# Fitting a nanobody to the strands of a DUF4352 protein

A site built mostly from β-strands asks a binder to satisfy backbone groups and exposed side chains together. On this target, a DUF4352 domain-containing protein from Halobacteria, those side chains mixed charged, polar and hydrophobic groups, so burying the surface also meant finding hydrogen-bonding partners for it.

Target sequence: MKRRTVLGMAATVCGTVAAGCLGSTVAGDVVRNETPLELSHDYEIQGTPSGTRVVVDVTAKNGGESPITPDGRVPQLSCAFLNESEETLHQSGVQPVEPIDVSETASFEFSLGTRVDEVTRYELGVDWIDA

Starting nanobody: QVQLQESGGGLVQAGGSLRLSCAASGRTSRIQDMGWFRQAPGKEREFVATIRVVGGKTYYTDSVKGRFTISRDNAKNTVYLQMNSLKPDDTAVYYCAASPNLLDDDFPPEEYFYWGQGTQVTVSS

Modelled complex:
């Protein structure tokens, strides 16, 4: 139904550390989504007191015909960070904490604070689960 | 983006009680888990308790089970830690923390991206 935006390079000149501090780009894809959520996503590399981290921001719009509620059967968004060899370095999940009415949006974030220099891509998925 | 503000710390006699509060503001819809850590002088920050925003599932470190209760007021985006039967070993700075990601059965500090300033709890013998 909707075009997903994969803008790892153009949308993320990497905030405060963009201009070549890390020297590499991270590609992002939505690799599965059988829910009515329409995802847009960007990443940035942030400096922290302990080093750096990669942060993926996701906006999910409810493109369906009914509200999504945080009870019963809910969507879970997942993000896997991968290296050049396509090995998963880290994976985590998020769920809506408030209802997402039709055509409304919710926002989420995923981050990885270790092995950041190994990250070359991230993969997003959305699955239905029982809450 | 998310700010956490603790309150309720202080000095209490052994066997007494305190209730800590942590109010979240900002982009609170991103929070998946909220909880408490503590740090005694010369020690590493340790996990105390956490509550999942959706469904309210709670987890506690063993040393506080049965004495501490974590709860959340969804309408106010506020988490409470009721601390009963306090012991001198509970003396520490208590930090509110929040994770933007679902946590299951391991609560390392690295997964909590948002932190409060800390509130001192001192339990005298």
């Amino acid at each position: 139904m909707k075009r997903r935006t994969v803008l790892g390079m153009a949308a993320t000149v990497c905030g405060t550390v963009a201009a070549g501090c890390l020297g590499s780009t991270v590609a992002g894809d939505v690799v599965r989504n059988e829910t009515p959520l329409e995802l847009s996503h960007d990443y940035e590399i942030q400096g922290t007191p302990s080093g750096t981290r990669v942060v993926v921001d996701v906006t999910a719009k409810n493109g369906g015909e009914s509200p999504i509620t945080p009870d019963g059967r809910v969507p879970q968004l997942s993000c896997a960070f991968l290296n050049e060899s396509e090995e998963t370095l880290h994976q985590s999940g998020v769920q809506p904490v408030e209802p997402i009415d039709v055509s409304e949006t919710a926002s989420f974030e995923f981050s990885l604070g270790t092995r950041v220099d190994e990250v070359t891509r991230y993969e997003l998925g959305v699955d239905w689960i029982d809450a | 983006q998310v700010q956490l503000q603790e309150s309720g710390g202080g000095l209490v006699q052994a066997g007494g009680s305190l209730r800590l509060s942590c109010a979240a503001s900002g982009r609170t819809s991103r929070i998946q888990d909220m909880g408490w850590f503590r740090q005694a002088p010369g020690k590493e920050r340790e996990f105390v308790a956490t509550i999942r925003v959706v469904g309210g599932k709670t987890y506690y470190t063993d040393s506080v089970k049965g004495r501490f209760t974590i709860s959340r007021d969804n309408a106010k985006n506020t988490v409470y830690l009721q601390m009963n039967s306090l012991k001198p070993d509970d003396t520490a700075v208590y930090y509110c923390a929040a994770s933007p990601n679902l946590l299951d059965d391991d609560f390392p500090p690295e997964e909590y991206f948002y932190w409060g300033q800390g509130t001192q709890v001192t339990v005298s013998s």

All structures and binding outcomes were computed, not measured. Residues are numbered sequentially along each chain, without an antibody numbering scheme. Every mutation was in the nanobody, and the starting sequence served as the first working design.

## 1. S29→A, R30→W, F113→V and Y114→E

Given these mutations, the model expected greatly diminished binding. In CDR1, R30 had formed salt bridges with target D57 and E109, while S29 only grazed the target. In CDR3, F113 had rested on target R53 and Y114 had hydrogen-bonded to target E109. The candidate could not be placed reliably, leaving the cause unresolved.

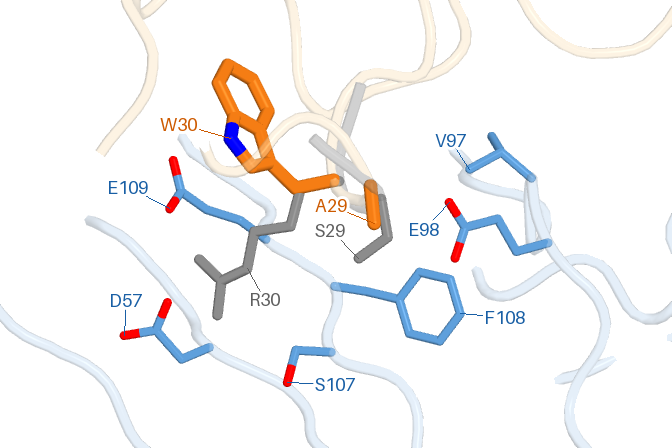
R30→W and S29→A near target D57, V97, E98 and E109, with old side chains gray, new ones orange and target residues blue. Throughout, dashed lines are the polar contacts of just the one model drawn; only those that persist from model to model count as bonds in the text.

## 2. R27→L, P100→A, L102→W and E111→R

This form was predicted to perform far worse than the working design. Leucine at CDR1 position 27 could not supply arginine's hydrogen bond to target S107. In CDR3, A100 still touched target E109, W102 kept the backbone hydrogen bond to target G93 but left V94, and R111 gained a hydrogen bond to target H90. No single mutation could be blamed.

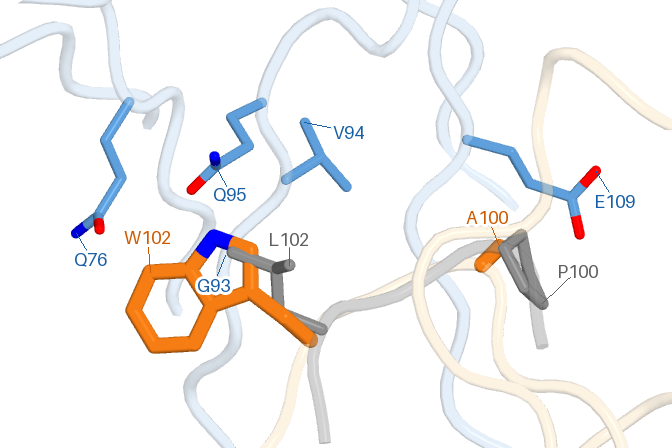
L102→W and P100→A with target Q76, G93, V94, Q95 and E109.

## 3. Q32→V, P100→Q, L102→A and F113→Y

With these in place, modelled engagement of the target was far poorer. Q32 in CDR1 had hydrogen-bonded to the backbone of target Q95, and L102 had lain against target Q76 and G93 through Q95. Valine lacks a polar side chain and alanine offers little surface, but no trustworthy complex emerged to test either explanation.

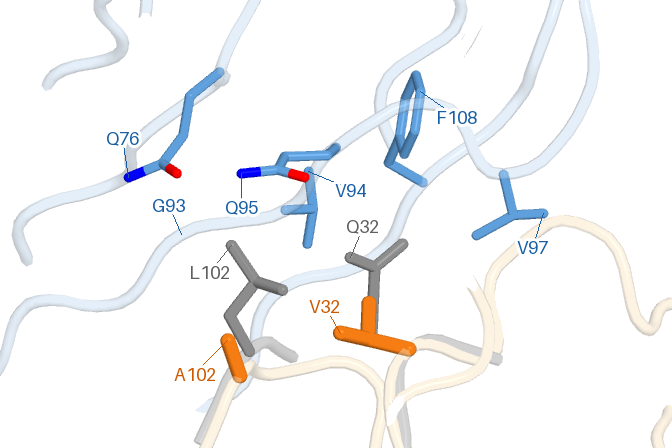
L102→A and Q32→V, laid onto the earlier pose, near target Q76, G93, V94 and Q95.

## 4. L102→W

The computed verdict on L102→W was sharply reduced binding. Tryptophan kept the backbone pairing with target G93 and added another hydrogen bond there, but gave up target Q95. Elsewhere, the nanobody's V54 and E111 gained contacts, while its R27 and R30 released target S107. This mixed exchange did not clearly explain the decline.

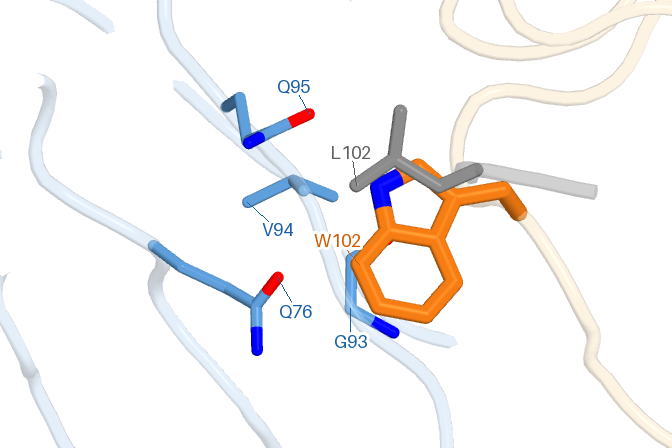
L102→W with target Q76, G93, V94 and Q95.

## 5. F113→N

Once F113→N was made, the predicted interaction was strengthened. Phenylalanine had simply leaned on target R53, whereas asparagine hydrogen-bonded to target E109 and S111. A compact amide probably suited this polar patch better than a ring. The candidate became the working design.

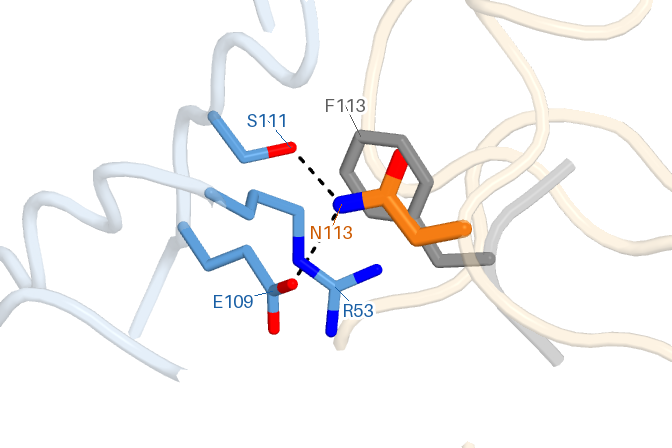
F113→N with target R53, E109 and S111.

## 6. V54→K, N101→D, L102→F and N113→W

Given this set, much weaker binding was expected. K54 in CDR2 lost valine's contact with target V97, F102 covered less of the strand than leucine, and W113 found no lasting partner. N101 had hydrogen-bonded to target S92 and the E109 backbone, but aspartate, whose charged side chain cannot donate such bonds, made neither. The whole nanobody also shifted, obscuring individual effects.

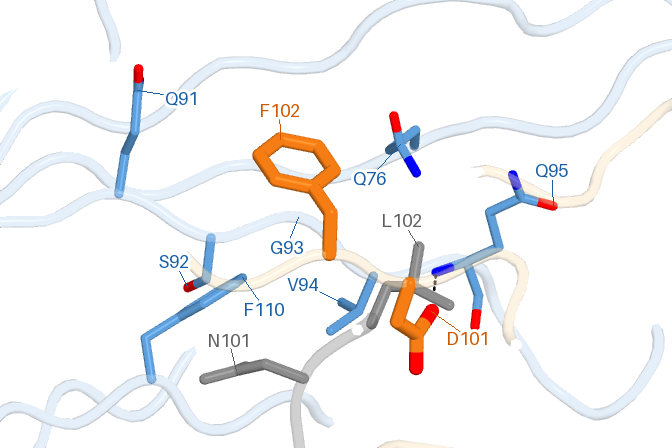
L102→F and N101→D near target Q76, S92, G93, V94 and F110.

## 7. P100→Y

The P100→Y form fared far worse than the working design in the prediction. Tyrosine touched target E109 as proline had, but the nanobody's R27 and Y114 lost their hydrogen bonds to target S107 and E109, respectively. The bulky ring may have displaced neighbouring residues, or the loop may have missed proline's rigidity.

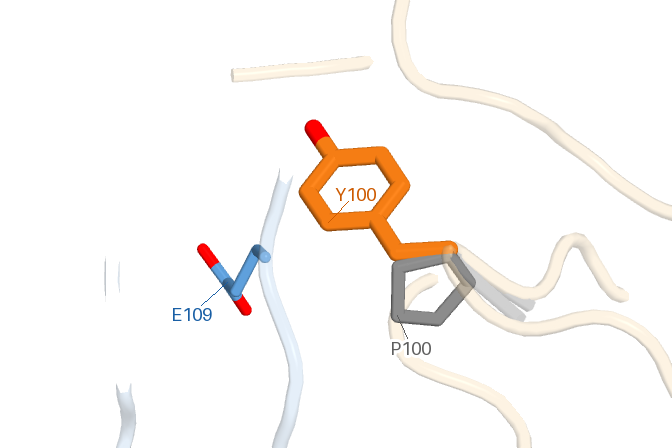
P100→Y beside target E109.

## 8. V53→L

With V53→L in place, the target was predicted to be engaged less well. Valine in CDR2 had sat against target V97, which leucine hardly reached despite its greater length. The nanobody's V54 gained target Q95, but its E111 lost a hydrogen bond to target H90. Shape apparently mattered more here than added hydrophobic surface.

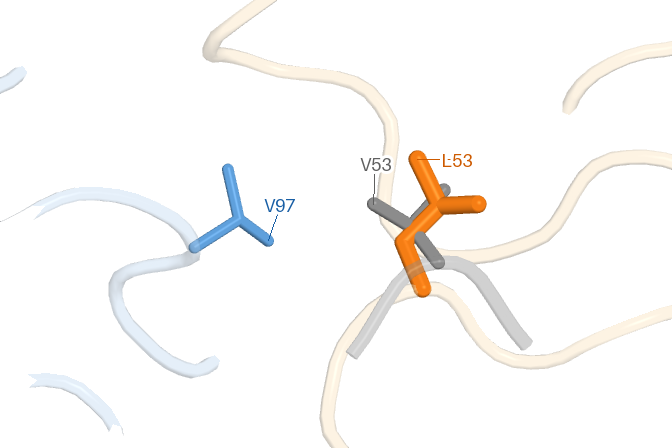
V53→L beside target V97.

## 9. I31→L, D33→I, L102→Y and L103→F

The modelled verdict was reduced binding. The two CDR1 mutations changed little at the interface. Y102 hydrogen-bonded to target Q76, and F103 reached target H90 and S92 where leucine had made no regular contact. These gains came with lost hydrogen bonds to target S107 and E109, which may have outweighed them.

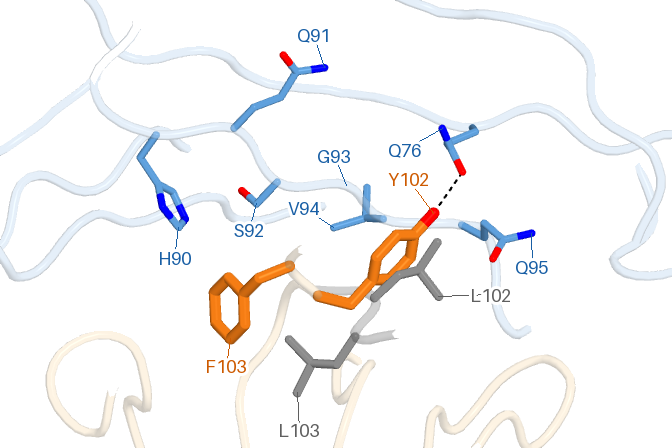
L102→Y and L103→F near target Q76, H90, S92 and G93.

## 10. R30→Y

Once R30→Y was made, the computed interaction was severely undermined. Tyrosine lay across target S107, F108 and E109, but arginine's salt bridges to target D57 and E109 disappeared, as did its hydrogen bond to target S107. A neutral ring seemed a poor substitute for a positive charge beside acidic residues.

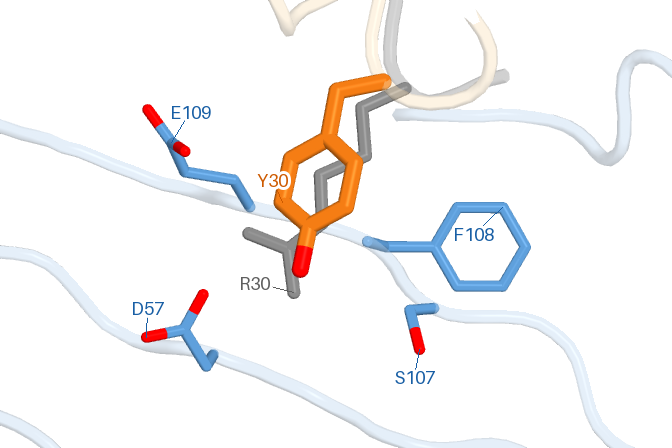
R30→Y with target D57, S107, F108 and E109.

## 11. L102→W alongside N113

Given L102→W in the design now carrying N113, the model expected diminished binding. Tryptophan held target Q76 and G93 but abandoned V94 and Q95. The nanobody again released target S107, while its E110 and E111 reached target G113 and L112. The larger ring appeared to redistribute contacts without benefit in this setting.

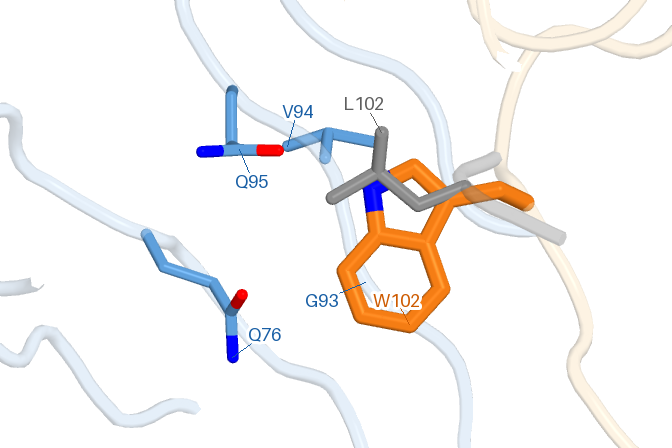
L102→W near target Q76, G93, V94 and Q95.

## 12. N113→Y

The N113→Y form was predicted to perform worse than the working design. Tyrosine settled on target R53, much as the original phenylalanine had, and its hydroxyl did not reproduce asparagine's hydrogen bonds to target E109 and S111. This supported the inference that an aromatic ring was a poor fit here.

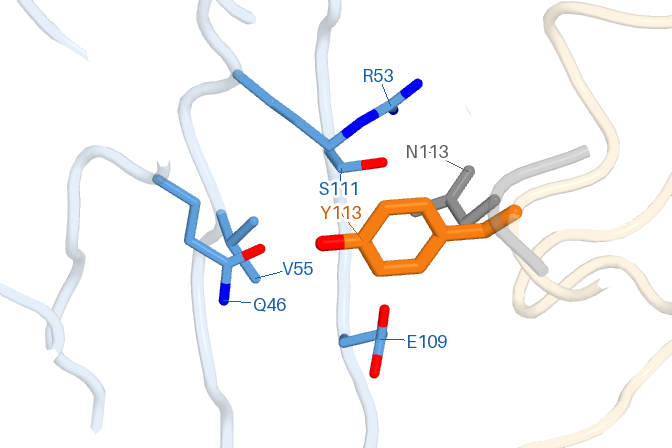
N113→Y with target R53, E109 and S111.

## 13. N101→Q

With N101→Q in place, modelled engagement improved. Glutamine preserved the hydrogen bond to target S92 and the packing against target F110, added contact with target S111, and moved its backbone partner from target E109 to S111. The extra methylene probably let the same amide chemistry sit more comfortably between the strands. Q101 joined N113 in the working design.

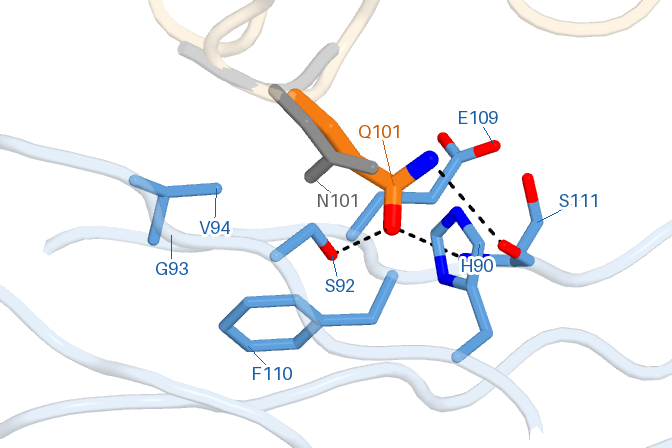
N101→Q with target S92, E109, F110 and S111.

## 14. M34→V, Q101→N, L102→W and N113→L

The predicted verdict was greatly reduced binding. Position 34 in CDR1 stayed out of the interface, and W102 added contact with target Q76. N101 lacked glutamine's hydrogen bonds to target S92 and S111, bonding to the target E109 backbone instead, and L113 could not replace asparagine's polar contacts. The nanobody's E111 gained a salt bridge with target R53 while its R30 lost one with target D57. Responsibility could not be apportioned.

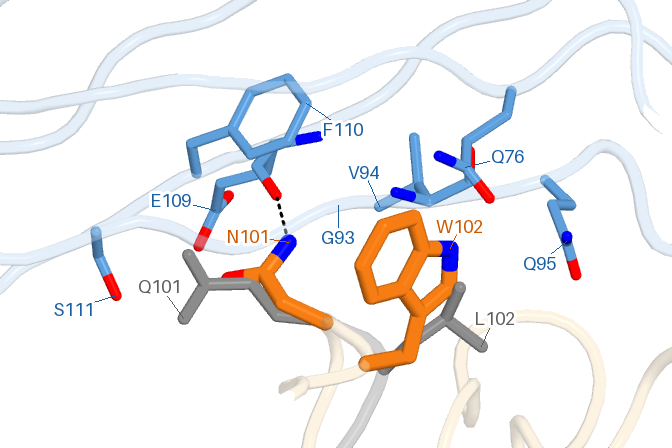
Q101→N and L102→W near target Q76, G93, E109, F110 and S111.

## 15. S29→I, L102→W, L103→T and N113→V

Once these mutations were made, the predicted interaction was strengthened. I29 packed against target V97 and E98, which serine had only brushed, and T103 made new contact with target S92. W102 left target V94 and Q95 but lay on Q76 and added a hydrogen bond to the G93 backbone. V113 surrendered asparagine's hydrogen bonds, and the bonds to target S107 and D57 also went, while the nanobody's E110 engaged target R53 and T114.

Since L102→W alone had twice been unfavorable, its value probably depended on its neighbours, although no mutation could take individual credit. All four were kept.

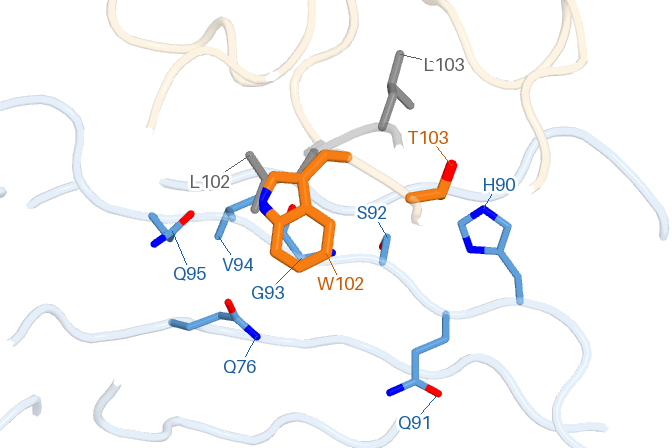
L102→W and L103→T near target Q76, S92, G93 and V94.

## The resulting design

The last candidate was the best overall, with a confidently modelled interface and far better predicted binding than the start. It differed by S29→I, N101→Q, L102→W, L103→T and F113→V.

Final nanobody: QVQLQESGGGLVQAGGSLRLSCAASGRTIRIQDMGWFRQAPGKEREFVATIRVVGGKTYYTDSVKGRFTISRDNAKNTVYLQMNSLKPDDTAVYYCAASPQWTDDDFPPEEYVYWGQGTQVTVSS

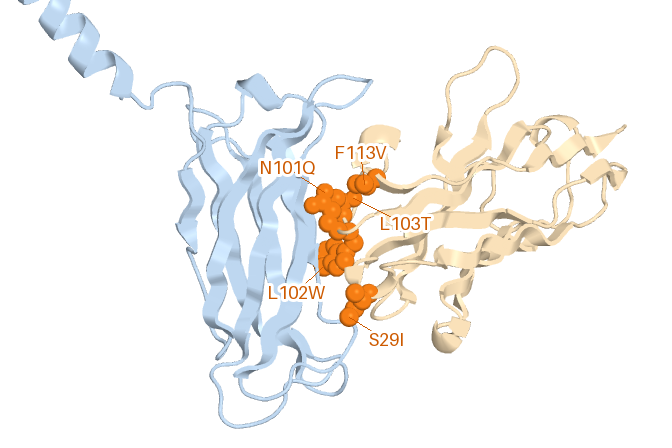
The final complex, with the target pale blue, the nanobody pale orange and side chains that differ from the start as orange spheres.

## What the target asked of a binder

The predictions favored a CDR3 anchored to the strands, with glutamine at 101 bridging target S92 and S111 and the backbone of 102 paired with target G93. Leucine was preferred to tryptophan at 102 in single substitutions, and tryptophan succeeded only together with I29, T103 and V113. Arginine at 30 supplied a positive charge for target E109. Around target V94 through E98, the best design used aliphatic side chains at 29 and 54, with Q32 bonding to the backbone.

The predictions argued against tyrosine at 30 or 100, leucine in place of V53, and aromatic rings at 113, where compact residues appeared in every improved design. Hydrogen bonds to target S107 often vanished in poorer candidates, but the best design lacked them too, so they appeared dispensable when other contacts compensated.